The starting design is a nanobody modelled against a sortilin N-terminal domain-containing protein from a marine sediment metagenome, of which the sequence here may be a single domain. All structures are computed, and every verdict on binding comes from a prediction about the interface, not a measurement.

Target: MGYSQTAIPKHFNGTANTTPADVDFSNVSGSILIHNTGVTEDLLVSLDGGANFKTIPSENVLGYDDINLKKVVVKTSTGTTTYEIIITVDE

Starting nanobody: QVQLVESGGGLVQAGGSLRLSCTASGRLASSSFMAWFRQAPGKEREFLATVMGRRDRIYYMDSVKGRFTISRDKGKNTVYLQMDSLKPEDTAVYYCTAIDLSPGYLGYWGQGTQVTVSS

Backbone model:
Amino acid sequence: MGYSQTAIPKHFNGTANTTPADVDFSNVSGSILIHNTGVTEDLLVSLDGGANFKTIPSENVLGYDDINLKKVVVKTSTGTTTYEIIITVDE
Amino acid sequence: QVQLVESGGGLVQAGGSLRLSCTASGRLASSSFMAWFRQAPGKEREFLATVMGRRDRIYYMDSVKGRFTISRDKGKNTVYLQMDSLKPEDTAVYYCTAIDLSPGYLGYWGQGTQVTVSS
């Protein structure tokens, strides 16, 4: 049985709530842009497995260059928000 | 403190072209991100395209891919959006953002430039 793993997703969408959730992606060595697309609630994101969270206010963006990770953790403090994540490979 | 100024908006007929520019007042790191968004009346802010990092990696949303081209002049701290084959649905205020990977890691935003596409 053969299969191919040639495409790496570059754009992810989702909804965050107060329960922390993993956003898993293939190995990323490059850049990430995280956009809170909601208009009300803050998005909290962790790049270290949920140990520390950064806050992205509604409609704002956060970015990191030179990352090496396979996932981020997302949640809200209250309610829900939607988000999108764009990743690119620098190498 | 980084300030961003968008320019190049205006009124254009459908099928026409415009080139937007956005210049940062402060120096941005080579690893910085610059991106274009738009917001039409009564709609949520919409991501369009970004140029990211030292290698200028580019991503376009499907709605504009093939019609819009993002580019950046790091020496001038300026990002451009060439918009071709414009449609009335492209009517919006266009915003640029820059992320300089400073503490906080949040985007700086410009005040926007209006693009109006008449049929």

Residues are numbered sequentially along each chain, not by an antibody scheme. The binder lies across a face made mostly of strands. Its CDR3 follows the target's N60 to D65 stretch, with I99, L101 and L106 supplying nonpolar contact and G107 pairing backbone to backbone with target V61. In CDR1, F33 covers target S31 to L33 and G63 to D65. In CDR2, M52, R57 and Y59 reach the target's I86 to T88 region, and R54 forms a salt bridge with target D66. Framework residues F37, F47 and W109 also take part. Each design is compared with the parent, the best design so far.

Is G53Y, in CDR2, predicted to help or harm binding? It harms it. The glycine only grazes target S31 and D65, and the tyrosine finds no lasting partner. Elsewhere, binder F47 gains target L33, but binder S31, E44 and Y59 lose contacts. The ring may disturb the loop, though the contacts do not settle the cause.

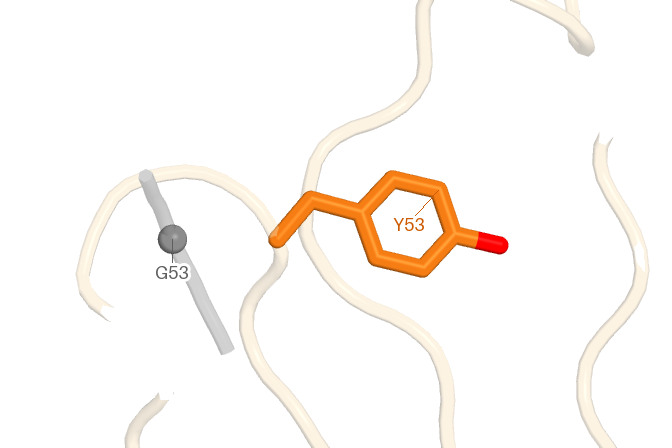
G53Y, with no target residue near enough to draw; close-ups show the old side chain in gray, the new in orange and target residues in blue. Only one of the repeated predictions is pictured each time, with dashes for its possible hydrogen bonds; the text follows the consensus of the predictions, so the two can differ.

Good or bad for predicted binding: G107Q, in CDR3? Bad. Glutamine lies against target N60 and V61 and hydrogen-bonds to the V61 backbone, but the glycine's backbone pairing is gone. Binder L106 also lets go of target I56 and P57, and binder F37 of V61. A side chain here probably keeps the loop from settling against the strand.

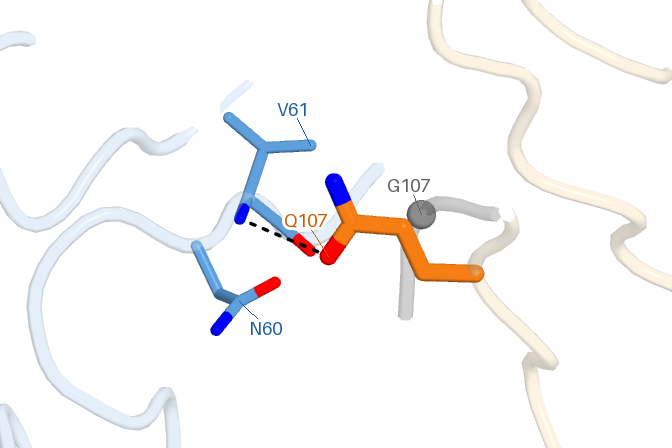
G107Q beside target N60 and V61.

Does the F33I/M52V/R55Y/G107L design improve on the parent? No, it is a large predicted regression. The substitutions span all three CDRs, shrinking the side chains that cover target S31, L33 and T88, replacing an arginine near target D90 and adding bulk beside target V61. No reliable pose emerges, so the new contacts cannot be read, and no single substitution can be blamed.

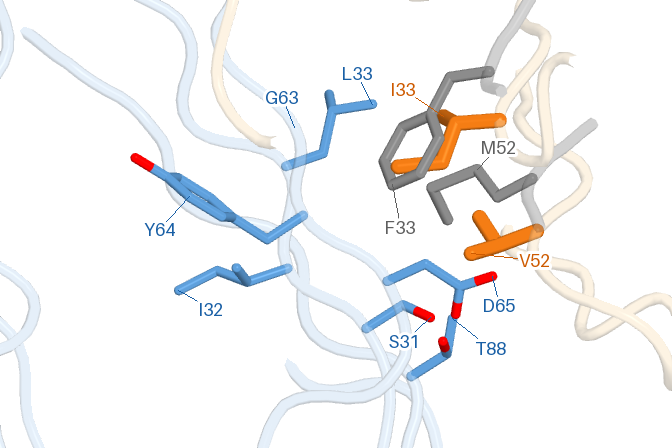
F33I and M52V with target S31 to L33, G63 to D65 and T88.

Is the G107H design expected to keep, gain or lose binding? It is likely to lose a great deal. Histidine touches target V61 and L62 and hydrogen-bonds to the V61 backbone, yet, like glutamine, it gives up the main-chain pairing. Binder S31 and E44 lose their contacts too. A rigid ring seems hard to accommodate where the two chains run so close.

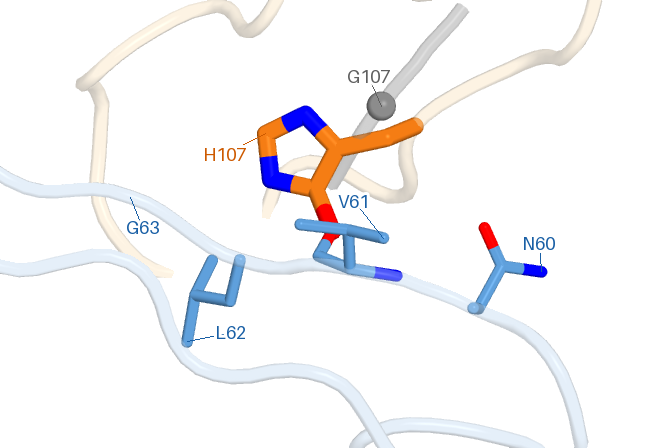
G107H with target N60 to G63.

If we make Y105V, in CDR3, do we lose affinity? Yes, predicted affinity falls. Tyrosine only brushes target V61, L62 and G63, and valine brushes just V61 and L62, while binder S31 and E44 lose contacts. Such faint contacts explain little, although a side chain that branches next to the backbone may restrict the loop's shape.

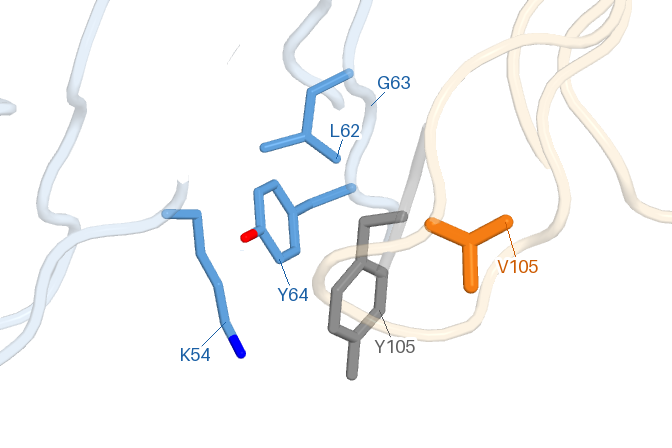
Y105V with target K54 and L62 to Y64.

Does G107Y weaken or strengthen the binder's predicted grip? It weakens it sharply. With tyrosine replacing the glycine that pairs with target V61, the model finds no dependable placement for the binder. There are no new contacts to inspect, but the result fits a shortage of room at this position.

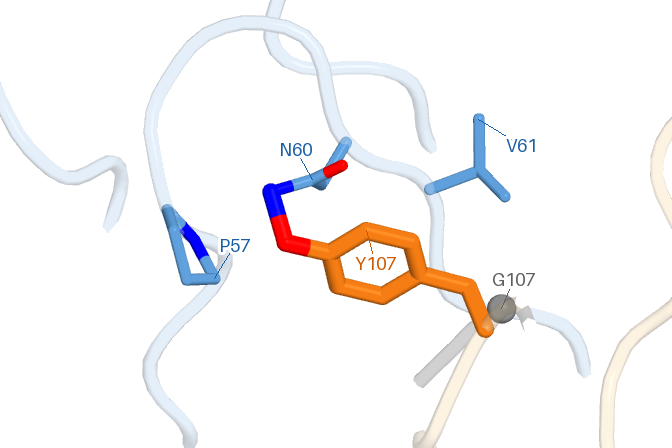
G107Y with target P57, N60 and V61.

Is F33H, in CDR1, predicted to help or harm binding? It helps. Histidine keeps the phenylalanine's contact with target L33, G63 and D65, and its ring nitrogens add hydrogen bonds to the backbones of target I32 and Y64. This spot appears to offer backbone polar groups that phenylalanine can cover but cannot satisfy. Although binder S31 and E44 lose their contacts, this design becomes the parent.

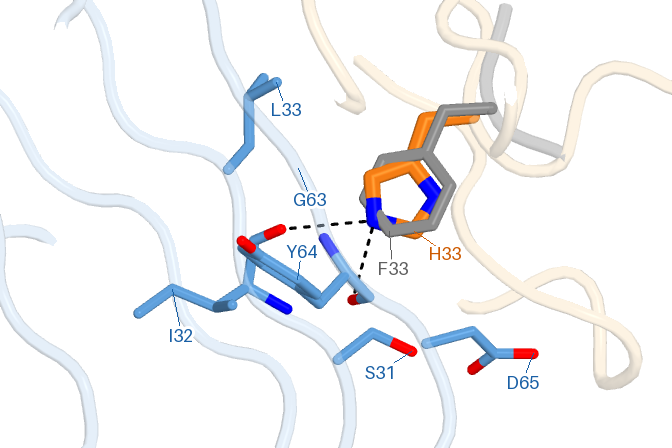
F33H among target S31 to L33 and G63 to D65.

Good or bad for predicted binding: Y105N? Good. Where tyrosine made only glancing contact, asparagine rests against target L62 and Y64 and hydrogen-bonds to the G63 backbone through both its main chain and its side chain. Binder G104 also gains a backbone hydrogen bond to target K54. The gain plausibly comes from a closer fit of CDR3 along the strand, and N105 is carried forward with H33.

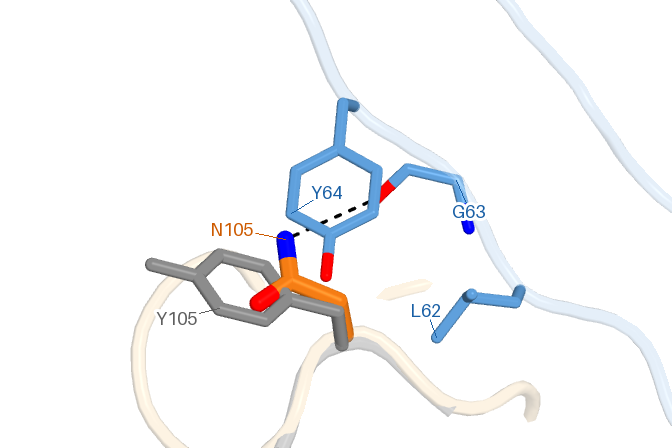
Y105N beside target L62, G63 and Y64.

Does the R55Q/Y59G/N105L/L106D design represent an improvement? No, it is a predicted regression. In CDR2, Q55 lacks the arginine's salt bridges to target D66 and D90, and G59 has no ring to lay against target P9, H11 and I86. In CDR3, L105 loses the hydrogen bonds to target G63, and the charged D106 leaves the nonpolar patch of target I56, P57 and L62. Any of these could contribute, and this design cannot separate them.

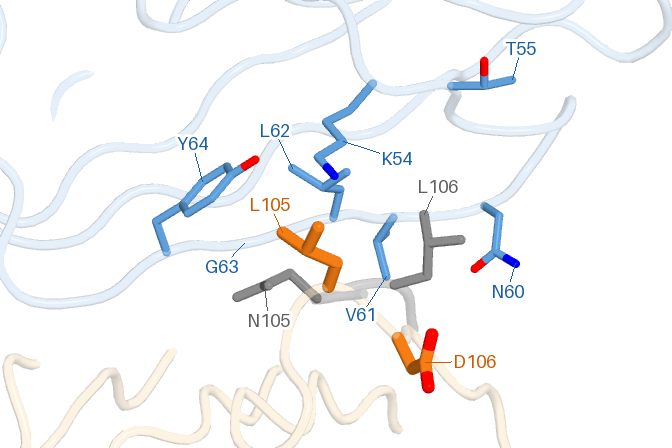
L106D and N105L with target K54, T55 and N60 to Y64.

Is the T50L design, altered in CDR2, expected to keep, gain or lose binding? It is likely to lose binding. Threonine scarcely reaches target L33 and I86, whereas leucine presses against both, and binder M52 picks up target I32. The added nonpolar contact looks attractive, so the contacts do not account for the loss. Crowding is one possibility.

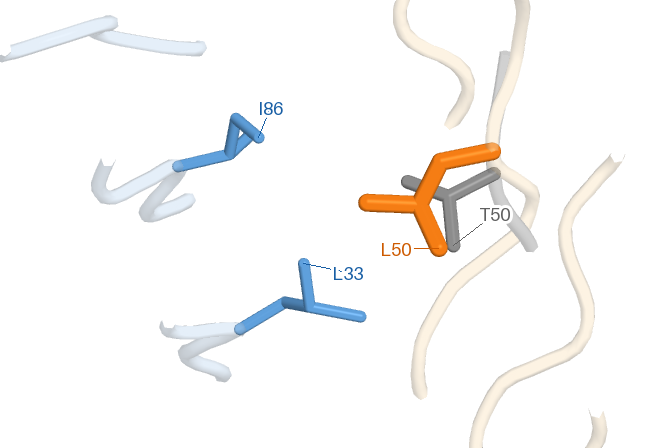
T50L beside target L33 and I86.

If we make N105G, do we lose affinity? No, predicted affinity is about the same. Glycine gives up the side-chain contacts with target L62, G63 and Y64 but keeps the backbone pairing with G63. Binder G104 loses target K54 and binder I99 loses L62, while binder R54 gains a salt bridge to target D65. The main chain may be what counts at 105. The parent keeps its asparagine.

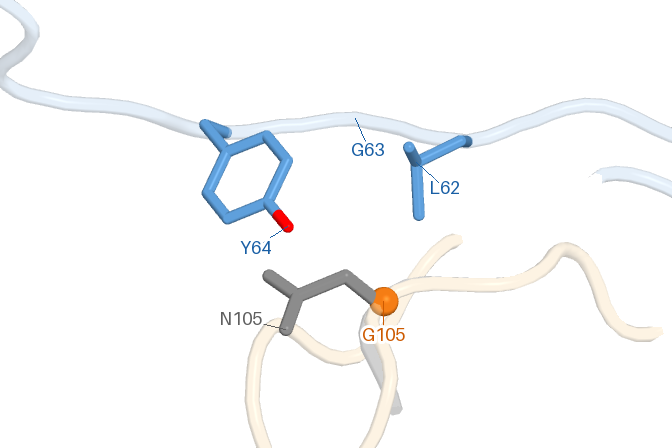
N105G beside target L62, G63 and Y64.

Does N105S weaken or strengthen the predicted grip? Neither, it is essentially unchanged. Serine also preserves the backbone pairing with target G63. Binder G104 trades its bond to target K54 for one to G63, and binder P103 meets target Y64. The asparagine side chain again looks dispensable, but with nothing gained the parent stands.

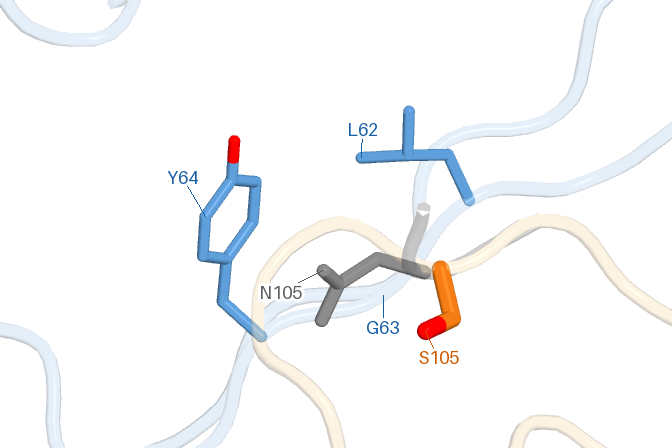
N105S beside target L62, G63 and Y64.

Is G107L, on its own, predicted to help or harm binding? It harms it greatly. In this parent the glycine's backbone hydrogen-bonds to both target N60 and V61, and leucine merely leans on them. The disruption extends along CDR3, where N105 loses its pairing with target G63 and G104 its bond to target K54. Scattered new contacts elsewhere evidently cannot replace a closely seated loop.

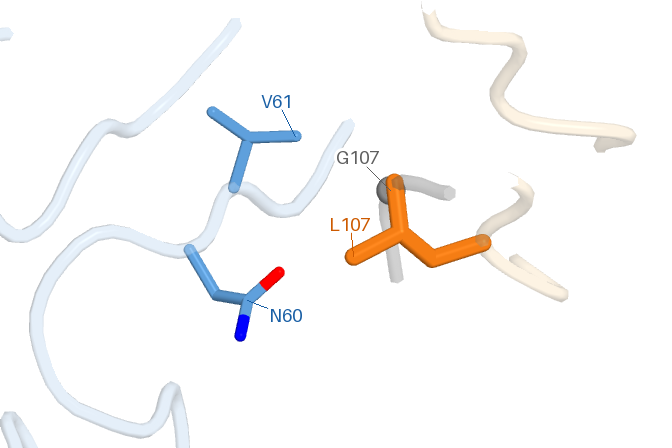
G107L beside target N60 and V61.

Good or bad for predicted binding: M52T, in CDR2? Very bad. Methionine stretches across target S31, L33, I86 and T88, and the shorter threonine reaches only T88. Binder H33 also loses its hydrogen bonds to the backbones of target I32 and Y64. The long, flexible side chain probably both fills this shallow surface and helps hold the histidine in position.

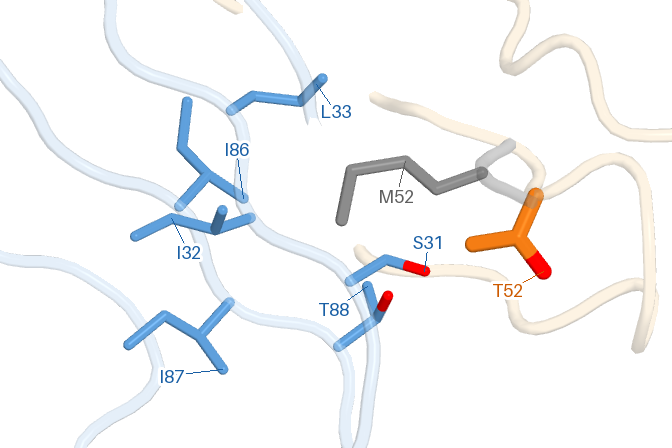
M52T with target S31 to L33 and I86 to T88.

Does the S31G/D56G/R57N/P103Y design improve on the parent? Yes, it is a predicted improvement. Binder positions 31, 56 and 103 have no steady target contact before or after. In CDR2, N57 keeps the arginine's contact with target T88 and adds a hydrogen bond to target D90. Binder R54 gains a salt bridge to target D65, while N105 slips off target L62. Removing binder D56 might also ease repulsion from this acidic edge, but no substitution can be credited alone. All four pass into the new parent.

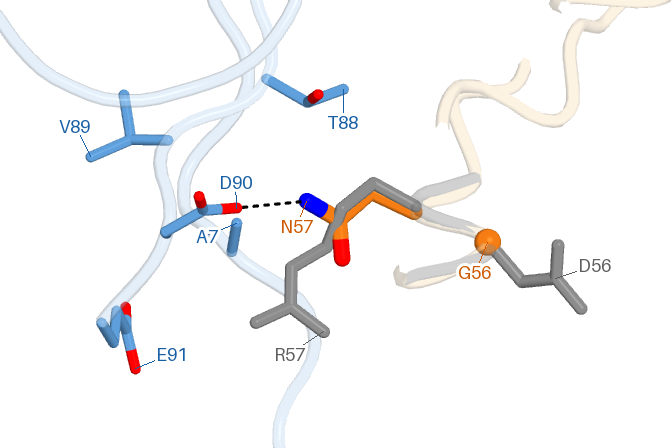
R57N and D56G with target A7 and T88 to E91.

Is the A29S design, altered in CDR1, expected to keep, gain or lose binding? It is likely to keep it. Neither alanine nor serine holds a contact with the target. Binder H33 gains target Y64, and binder M52, L101 and L106 shed some contact, with little net effect. The substitution is not retained.

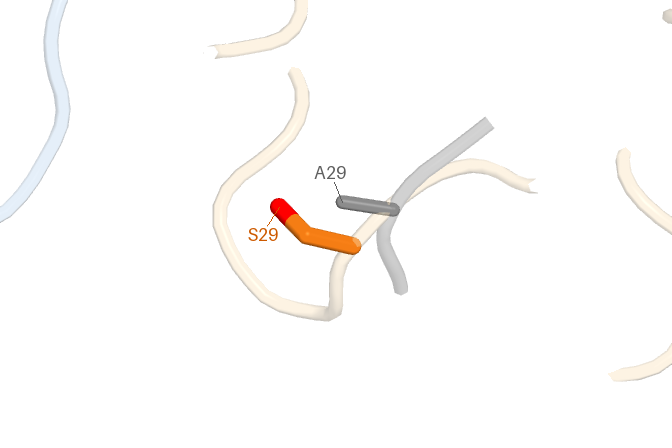
A29S, with no target residue near enough to draw.

If we make L106Q, in CDR3, do we lose affinity? Yes, predicted affinity drops. Leucine nestles against target I56, P57 and L62, while glutamine only skims V61 and L62. Binder G104 and G107 also lose their backbone bonds to target K54 and N60, respectively. A polar amide seems a poor match for this greasy patch, which the aspartate also failed to engage, and the leucine may anchor the loop around it.

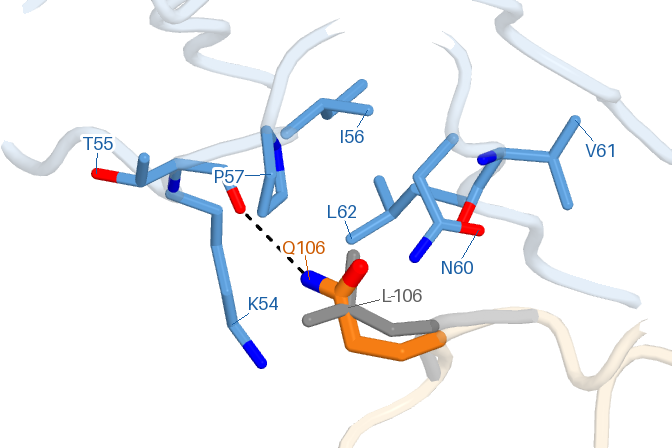
L106Q with target K54 to P57 and N60 to L62.

Does A29S/H33F/M34N/G107F weaken or strengthen the predicted grip? It weakens it severely. Binder positions 29 and 34 stay clear of the target. F33 cannot make the histidine's hydrogen bonds to target I32 and Y64. F107 keeps the backbone pairing with target V61 but loses the bond to N60, and binder W109 comes off V61. Earlier designs cast suspicion on both phenylalanines, though the shares are unknown, and M34N could also unsettle the nanobody's core.

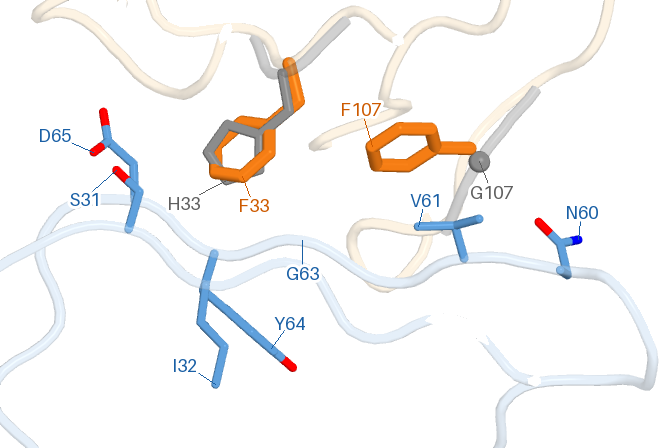
H33F and G107F with target S31, I32, N60, V61 and G63 to D65.

Is N105Y predicted to help or harm binding? Neither, really, and the parent stays. Tyrosine loses the side-chain bond to target G63, and binder G104 loses target K54, but the ring lies against target K54, L62 and Y64. Unlike the starting tyrosine, this one pairs its backbone with G63. The earlier advantage of asparagine therefore seems to depend on the surrounding sequence and the way the loop sits.

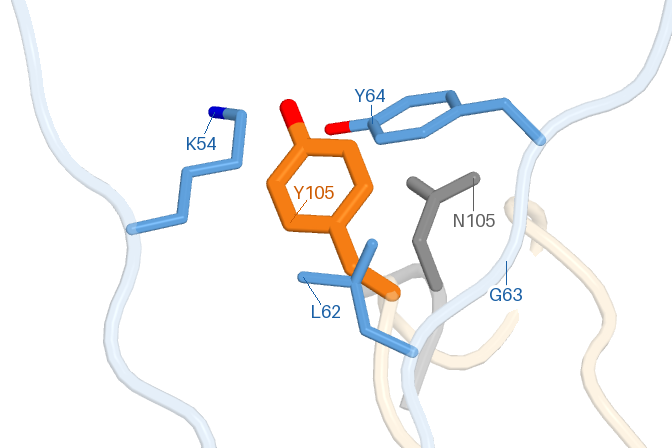
N105Y with target K54 and L62 to Y64.

The best design overall carries S31G/F33H/D56G/R57N/P103Y/Y105N. It is predicted to bind far better than the starting nanobody, in a pose the model places with confidence.

Final nanobody: QVQLVESGGGLVQAGGSLRLSCTASGRLASGSHMAWFRQAPGKEREFLATVMGRRGNIYYMDSVKGRFTISRDKGKNTVYLQMDSLKPEDTAVYYCTAIDLSYGNLGYWGQGTQVTVSS

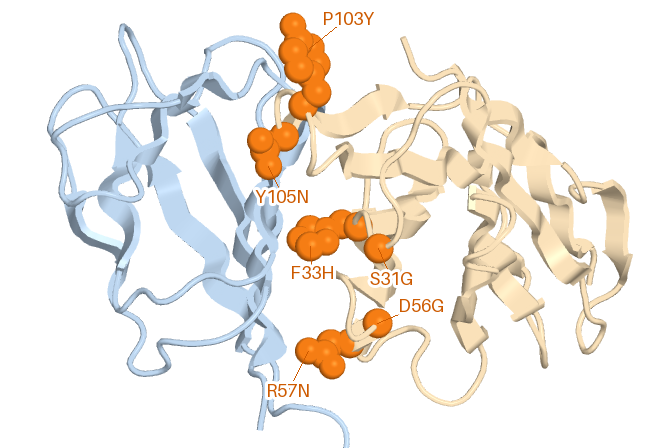
The final complex, with the target in pale blue, the binder in pale orange and the side chains that differ from the start as orange spheres.

The predictions favor a binder whose CDR3 runs tight along the target's N60 to Y64 strand and hydrogen-bonds to its backbone. That calls for glycine at binder 107, where every replacement tried fares worse, and for a leucine-like nonpolar side chain at 106 to cover target I56, P57 and L62. Position 105 is more forgiving: asparagine, glycine, serine and tyrosine do about equally well when the backbone pairs with target G63, while the designs with valine or leucine lack that pairing and do worse.

Beside the strand, the predictions prefer histidine to phenylalanine at binder 33, where it can bond to the backbones of target I32 and Y64, and a long methionine at 52 to span target L33, I86 and T88. In the best design, binder R54, R55 and N57 meet the acidic edge of target D65, D66 and D90, and binder Y59 covers target H11 and I86, though none of these is tested alone. The substitutions to avoid are added bulk at binder 50, 53 or 107, a short side chain at 52 and a polar one at 106, even where they bring new contacts.